# Designing a nanobody against a CASTOR ACT domain protein

The target is a CASTOR ACT domain-containing protein from Actinomycetes, possibly a single domain of it, and the binder is a 123-residue nanobody. Every structure and binding outcome here is a computed prediction, with no experimental measurement behind it.

Target: MPREYSVTITPQILRVLPGRHAIVAGRPSQGDEVAAFVDAPDDPTTVREARAGEETWRAISSHGSAHGLETAGMTASLLVPLAAADVGVFVTSTSRADLVHVAEAQLDLAVTALTEAGHVVER

Starting design: QVQLQESGGGLVQPGGSLRLSCAASGDLSRFNLVGWYRQAPGHQRELVAVKSNGVFSAYTESVKGRFTISRDNARKMVYLQMNSLKPEDTAVYYCNARRPASGGEYYEPYSYWGQGTQVTVSS

Folding the sequences together gives this model.
Amino acid sequence: MPREYSVTITPQILRVLPGRHAIVAGRPSQGDEVAAFVDAPDDPTTVREARAGEETWRAISSHGSAHGLETAGMTASLLVPLAAADVGVFVTSTSRADLVHVAEAQLDLAVTALTEAGHVVER
Amino acid sequence: QVQLQESGGGLVQPGGSLRLSCAASGDLSRFNLVGWYRQAPGHQRELVAVKSNGVFSAYTESVKGRFTISRDNARKMVYLQMNSLKPEDTAVYYCNARRPASGGEYYEPYSYWGQGTQVTVSS
């Protein structure tokens, strides 16, 4: 039989963070209120406080179910239901939690998908 | 538009097995994810399992090792094999099929749902 791969969706306590962010190409500029910077050589990317008129992204944090770097499957437990709902994501992490950004326009859909997957989502 | 119709539910004793089927009225292969959800009275709908067009599946923690999702694109069928059933598995089970956003042309829903089939596990 072909090899099959499966993931267990582990329920987590998640929180929608209050910050409103833009995800933009390039390095941070002086004066930016930066939430994250990915120094990828081919595509440096900055997450910073959104300015007027920019597409707004919201962070969903898994800190309520904080885990170490060694815990397998925790990020997948968030991403599978979001992918199933066709929610676009920008994924970062801290040493103990995931930070998953979703577009503001898809936030309600994202929260519904995560709740249906068994997570508790605090707004 | 695609219609999904579940069958195979029923009454079973704890420890028993059931196989749920979901027949699609159209091309199942256009859906990058198919899945099963369940809802018990007084509870929110819960994701049970999802299956990709490839070798990947994901399961909610409470059914790990007991339930197996499969899909047969040629026969336009999605299945859920449920073993070692427990009273906690009692719910209406819904089939779901999901297309990628880029797979739609004119206005078309991203997600399609069946009408549900009742599974009751009682001693």
């Amino acid at each position: 039989m072909p090899r099959e791969y499966s993931v267990t969706i582990t329920p987590q306590i998640l929180r929608v963070l209050p910050g409103r962010h833009a995800i933009v190409a390039g390095r941070p500029s002086q004066g930016d209120e930066v939430a994250a910077f990915v120094d990828a050589p081919d595509d440096p990317t900055t997450v910073r406080e959104a300015r007027a008129g920019e597409e707004t992204w919201r962070a969903i944090s898994s800190h309520g179910s904080a885990h170490g770097l060694e815990t397998a499957g925790m990020t997948a437990s968030l991403l599978v239901p979001l992918a199933a709902a066709d929610v676009g994501v920008f994924v970062t992490s801290t040493s103990r939690a995931d930070l998953v950004h979703v577009a503001e326009a898809q936030l309600d859909l994202a929260v519904t998908a995560l709740t249906e997957a068994g997570h508790v989502v605090e707004r | 538009q695609v219609q999904l119709q579940e069958s195979g539910g029923g009454l079973v004793q704890p420890g028993g097995s059931l196989r749920l089927s979901c027949a699609a009225s159209g091309d199942l292969s256009r859906f990058n994810l198919v899945g099963w959800y369940r809802q018990a009275p007084g509870h929110q709908r819960e994701l049970v399992a999802v299956k990709s067009n490839g070798v990947f599946s994901a399961y909610t923690e409470s059914v790990k090792g007991r339930f197996t999702i499969s899909r047969d694109n040629a026969r336009k069928m999605v299945y859920l094999q449920m073993n070692s059933l427990k009273p906690e598995d009692t719910a209406v089970y819904y089939c779901n099929a999901r297309r990628p956003a880029s797979g739609g042309e004119y206005y078309e829903p991203y997600s399609y749902w069946g009408q549900g089939t009742q599974v009751t596990v009682s001693s």

Residues are numbered sequentially along each chain, without an antibody numbering scheme. The starting design lays its CDR2 alongside a strand near the target's N-terminus. Binder V55, S57, Y59 and the framework residue E61 form backbone hydrogen bonds with target Y5, V7 and I9, much as neighboring strands do in a sheet. Binder F56 and A58 rest against target V7 and the helix residue V80. Farther along that helix, target A84 meets binder L33 of CDR1 and R98 of CDR3, while framework R45 and L47 hold target E116.

Each candidate is compared with the parent sequence, meaning the best design up to that point. All replacements are in the binder.

1. F56Y/A58T/Y59W is predicted to bind much worse. In the parent, F56 and A58 fill the space by target V7, I9 and V80, and Y59 lies on target S6. The candidate has no reliable binding pose. All three side chains grow, and two bring hydroxyl groups toward a hydrophobic surface, so crowding or buried polarity could be responsible.

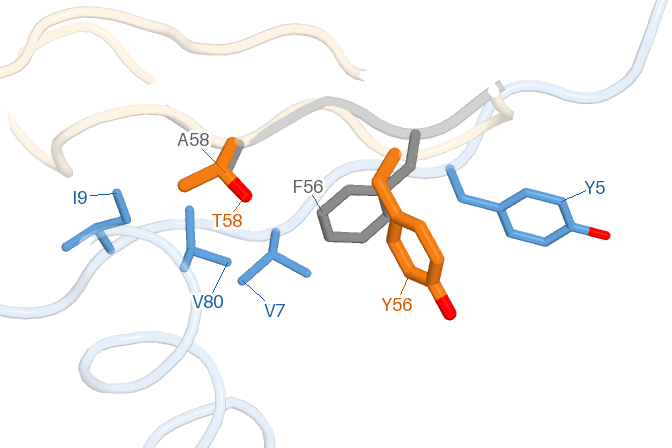
F56Y and A58T overlaid on the parent's pose near target Y5, V7, I9 and V80, with old side chains gray, new ones orange and target residues blue. Throughout, dashed lines are the polar contacts of just the one model drawn; only those that persist from model to model count as bonds in the text.

2. Y59V/R98Y is also expected to hurt badly. Y59 covers target S6 and joins the strand pairing, while R98 hydrogen-bonds to the backbone of target A84. Valine offers less surface, and tyrosine lacks arginine's flexible, charged tip. Either could matter, but no dependable pose emerges to tell them apart.

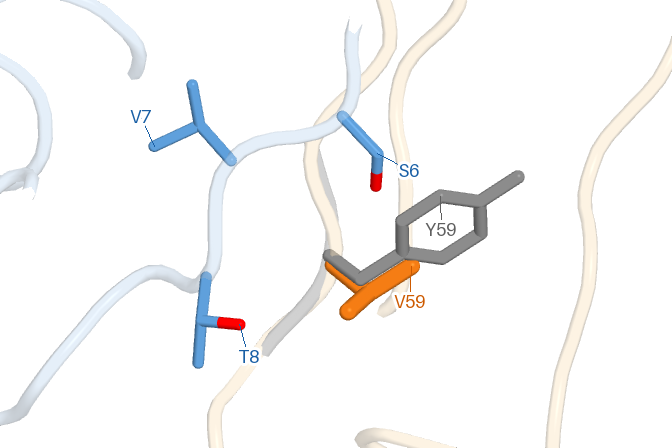
Y59V beside target S6, V7 and T8.

3. V55E/F56W/R98S is computed to be strongly unfavorable. V55 normally nestles against target R3, E4 and Y5, where a glutamate might be repelled by E4. Tryptophan needs more room by target V7 and V80, and serine is probably too short for R98's bond to target A84. With the placement now uncertain, these remain possibilities.

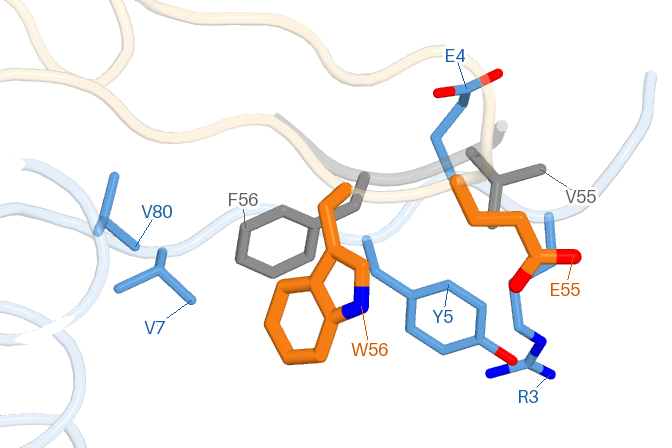
V55E and F56W overlaid on the parent's pose, with target R3, E4, Y5, V7 and V80.

4. For L33I/A58G/P100T, predicted binding is far worse, and the complex has no well-defined arrangement. L33 touches target A84 in the parent, while P100 has no lasting contact. Glycine at 58 removes the methyl group facing target V7, I9 and V80 and loosens the backbone. That is a plausible cause, though the other replacements may contribute.

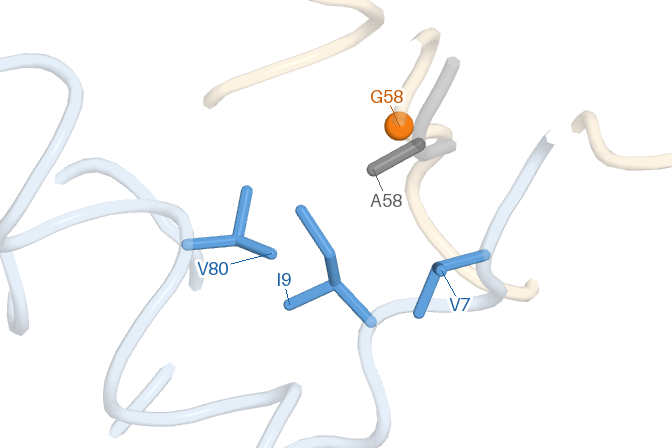
A58G facing target V7, I9 and V80.

5. Y59F is predicted to leave binding about the same. Phenylalanine still lies against target S6 and keeps the backbone hydrogen bonds to target V7 and I9. The tyrosine hydroxyl therefore appears dispensable. With no clear gain, the starting design remains the parent.

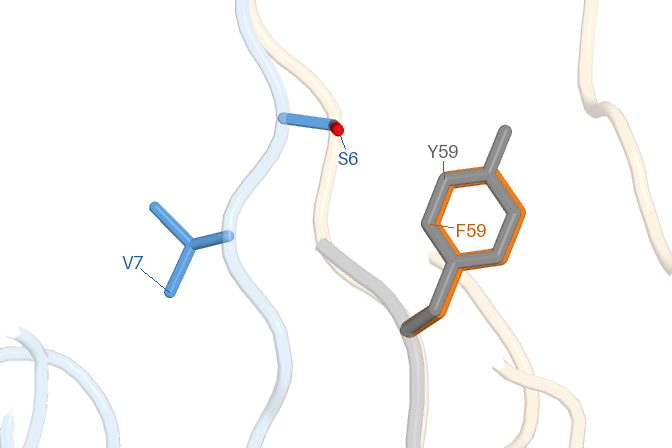
Y59F next to target S6 and V7.

6. F56L/A58Q is expected to hurt severely, and it yields no trustworthy pose. Leucine keeps position 56 hydrophobic but offers target V7 and V80 less surface than the ring does. Glutamine puts a long, polar side chain where a methyl group meets target V7, I9 and V80. The latter looks like the harsher change, although this pair cannot establish that.

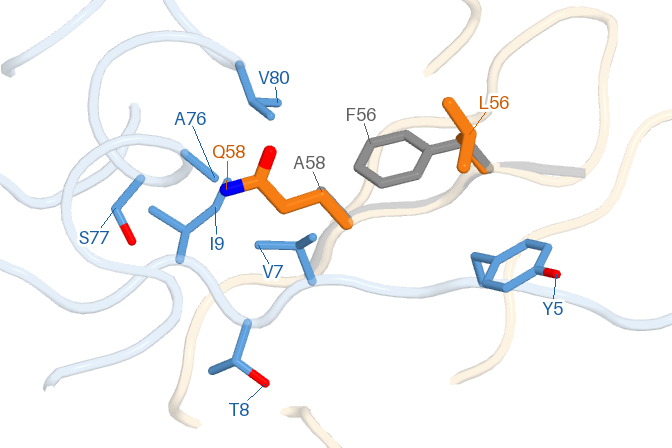
A58Q and F56L overlaid on the parent's pose, with target residues including V7, I9 and V80.

7. V50L/K51F/S57K comes out roughly neutral in the prediction. V50 only grazes target V80, whereas L50 settles against target A84. K57 keeps the backbone bonds to target Y5 and V7 and adds a salt bridge to target E4. However, F51 gives up the lysine's faint contact with E4, binder V55 loses E4 too, and binder A58 loses target V7. Gains and losses may cancel, and the parent stays.

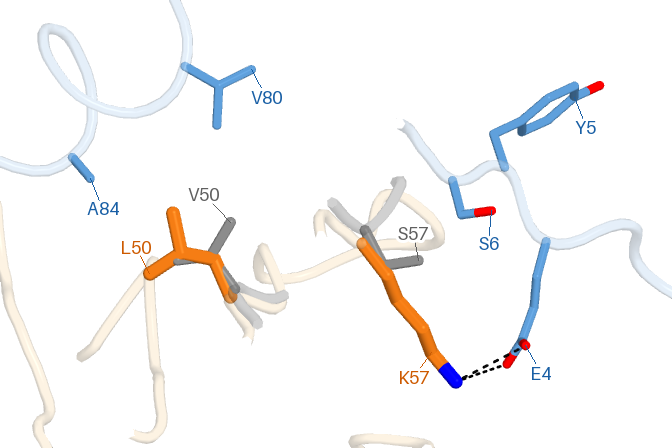
S57K and V50L with target E4, Y5, S6, V80 and A84.

8. L33V/A101S is predicted to bind better. The shorter valine still reaches target A84. In CDR3, A101 only brushes target D86, but S101 hydrogen-bonds to it through both backbone and side chain. An aspartate is a good acceptor for such donors, making this the likelier source of the gain, though the two replacements are not tested separately. Both enter the parent sequence.

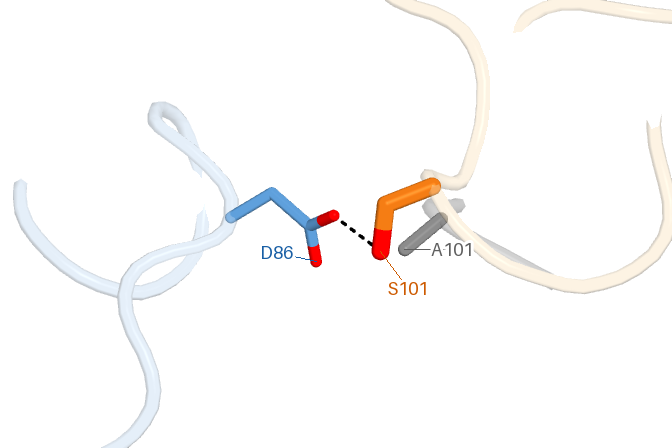
A101S beside target D86.

9. P100F is computed to be favorable. Proline makes only a glancing contact with target D86, while phenylalanine rests on both A84 and D86. Its broad ring seems well suited to covering the spot where the target's helix runs into a loop. This single replacement earns the credit, and F100 is carried forward.

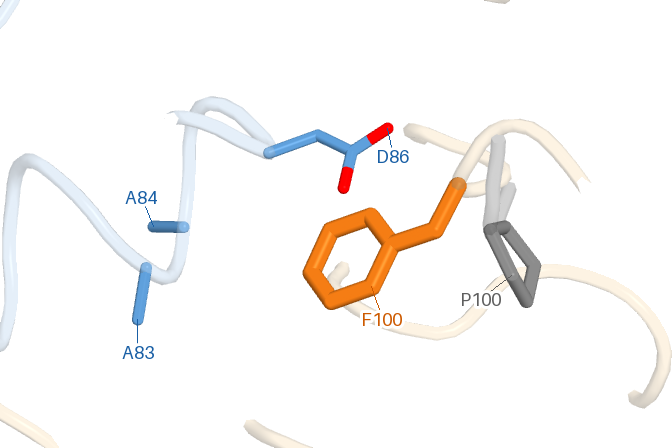
P100F near target A83, A84 and D86.

10. V33H/K51L is expected to hurt greatly, leaving no credible pose. In the current parent, V33 touches target A84 and K51 forms a salt bridge with target E4. Histidine is larger and more polar than valine, and leucine cannot pair with a charge. Candidate 7 tolerates losing K51, which casts suspicion on histidine, but there K57 supplies another partner for E4.

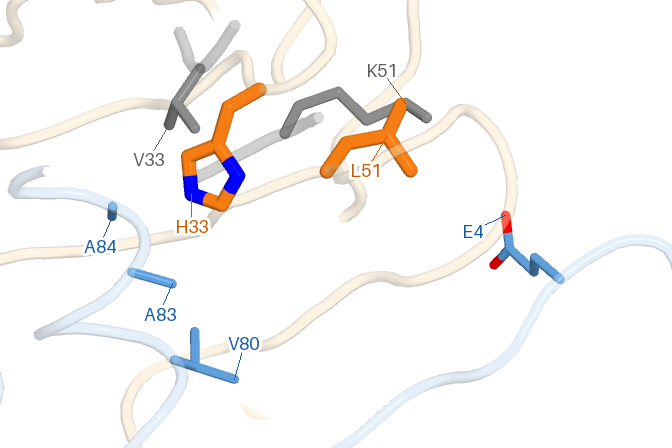
V33H and K51L with target E4, V80, A83 and A84.

11. With S101T, the design is predicted to bind worse. Serine's steady contact in this parent is its backbone hydrogen bond to target D86, and threonine keeps it. Binder S57 even gains a hydrogen bond to the backbone of target Y5. The contacts do not explain the loss, although a branched side chain might suit the loop's shape less well.

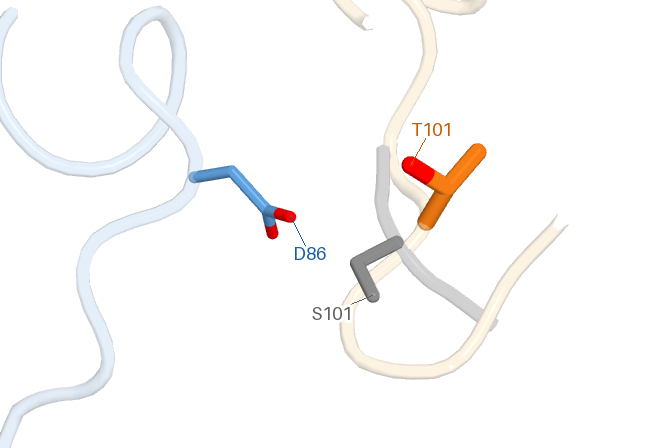
S101T next to target D86.

12. A58F is computed to be highly unfavorable. Alanine sits against target V7 and I9, and with phenylalanine the nanobody has no convincing placement. The ring is hydrophobic like its surroundings, so size is the probable obstacle. A bulky group here could hold the paired strands apart.

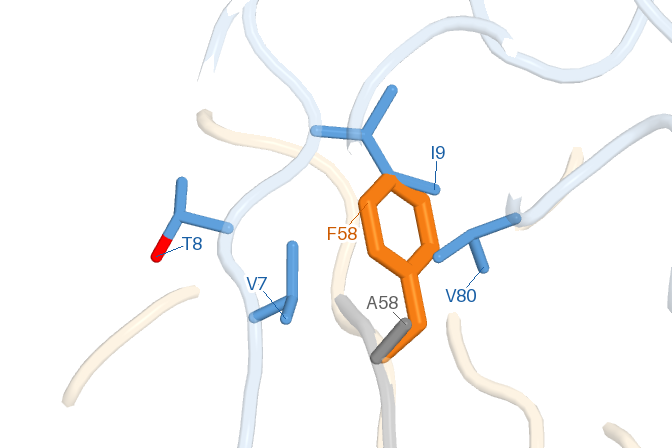
A58F overlaid on the parent's pose, among target V7, T8, I9 and V80.

13. F100Y is expected to hurt. Phenylalanine covers target A84 and D86, but tyrosine loses A84 and only skims D86. Binder A58 regains contact with target V80, which does not make up the difference. The added hydroxyl may prevent the ring from seating as it does in the parent.

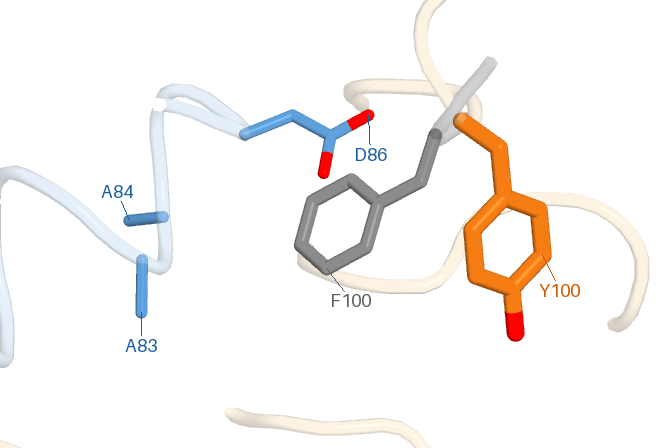
F100Y with target A83, A84 and D86.

14. V55G is predicted to bind far worse. Valine lies against target E4 and Y5 and bonds to the Y5 backbone, while the glycine version finds no reliable pose. Glycine can form the same backbone bond in principle, so the likely losses are valine's packing surface and its preference for an extended strand shape.

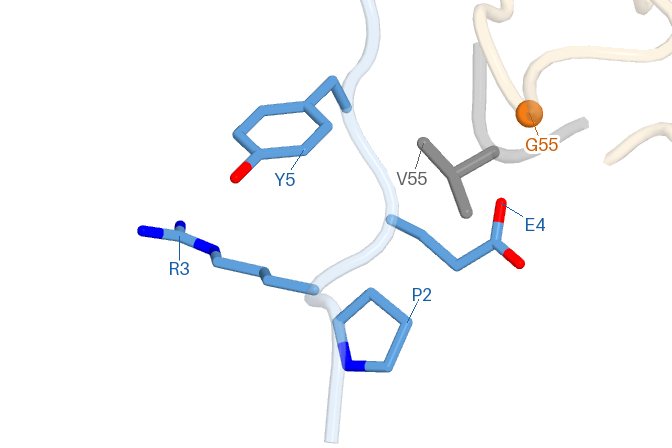
V55G overlaid on the parent's pose, beside target P2, R3, E4 and Y5.

15. V33I/F100L/Y106W is computed to be very unfavorable. I33 keeps the contact with target A84, and binder position 106 has no lasting contact as either tyrosine or tryptophan. The visible difference is that L100 lets go of target A84 and D86. This fits a need for phenylalanine's flat ring, although leucine may not account for the whole drop.

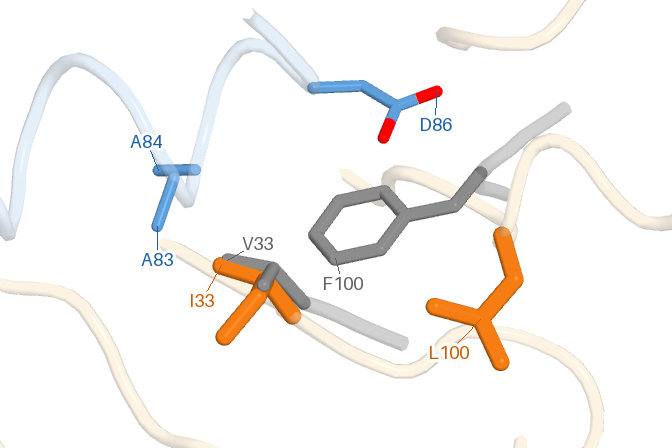
F100L and V33I near target A83, A84 and D86.

16. F56L/E105S/Y107R is expected to help. Y107 has no regular partner, but R107 lies against target D86, forms a salt bridge with it and hydrogen-bonds to its backbone. Position 105 stays clear of the target, though removing its negative charge may ease the approach to D86. L56 keeps target Y5 while giving up V7 and V80. Arginine is the likeliest contributor, and all three replacements join the parent. Leucine's acceptance here also points toward A58Q as the trouble in candidate 6.

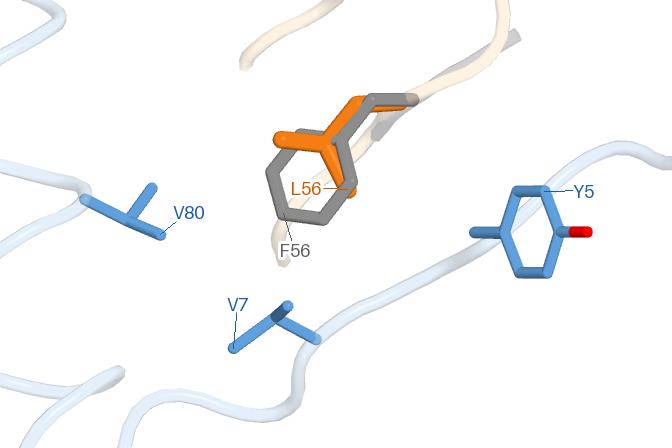
F56L with target Y5, V7 and V80.

17. Predicted binding is much worse for V33A/A58R, which has no dependable pose. Alanine at 33 may fall short of target A84. Arginine at 58 brings bulk and charge to the hydrophobic space by target V7 and I9. Given the result for A58F, the arginine is the stronger suspect.

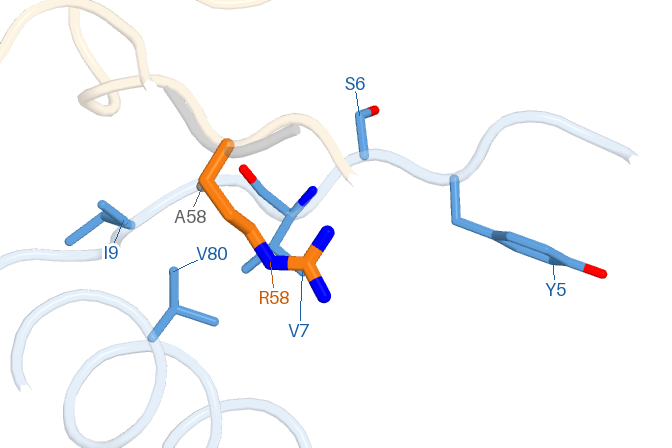
A58R overlaid on the parent's pose, with target Y5, S6, V7, I9 and V80.

18. S52L/G54D/S102G makes little computed difference. L52 reaches target A83 and A84, which serine does not. D54 stays at the fringe of target E4, and G102 comes just within reach of target D86. Binder Y106 gains contacts with target E55 and A103, but binder V55 loses target R3 and E4, and binder A58 loses target V7. The new contacts seem to come at the strand's expense, so the parent is kept.

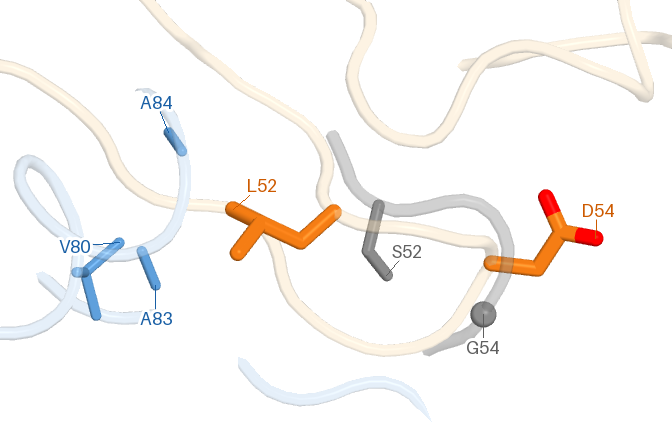
S52L and G54D, shown with target V80, A83 and A84.

The best design is candidate 16, which carries L33V/F56L/P100F/A101S/E105S/Y107R relative to the start. It is predicted to bind far better than the starting design, and its modelled interface is confident.

Final design: QVQLQESGGGLVQPGGSLRLSCAASGDLSRFNVVGWYRQAPGHQRELVAVKSNGVLSAYTESVKGRFTISRDNARKMVYLQMNSLKPEDTAVYYCNARRFSSGGSYREPYSYWGQGTQVTVSS

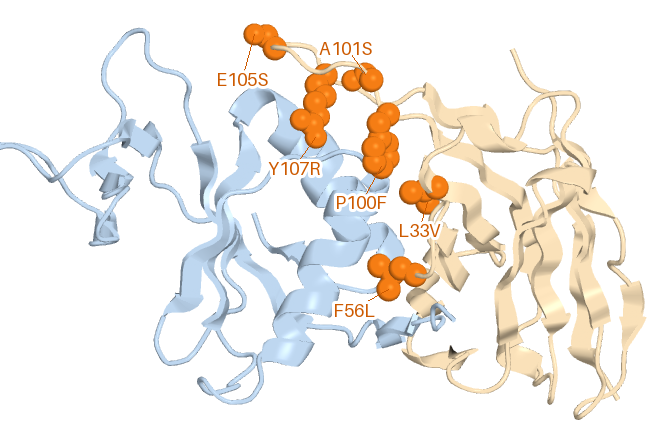
The whole final complex, with the target pale blue, the binder pale orange and side chains that differ from the start as orange spheres.

The predictions favor a binder that preserves the backbone pairing of positions 55, 57, 59 and 61 with target Y5, V7 and I9. Along this stretch, they prefer valine at 55 and alanine at 58. Leucine works at 56 in the final combination, and either tyrosine or phenylalanine serves at 59. Around the strand, the final model has binder K51 paired with target E4, binder E61 and K64 on target T8, and binder Y37, R45 and L47 holding target E116.

The predicted gains gather around target A84 and D86. The favored arrangement has a compact valine at binder 33, R98 bonded to the A84 backbone, and phenylalanine at 100 spanning both target residues. Serine at 101 and arginine at 107 give D86 hydrogen-bond donors and a positive charge. Of the replacements carried forward, only P100F is shown to help the prediction on its own.

The predictions argue against glycine at 55, tyrosine at 100, threonine at 101 and, less directly, leucine at 100. They especially discourage bulk at 58, where every candidate that replaces alanine loses its pose. Extra contacts elsewhere bring no computed advantage in the candidates that give up packing along the target's strand.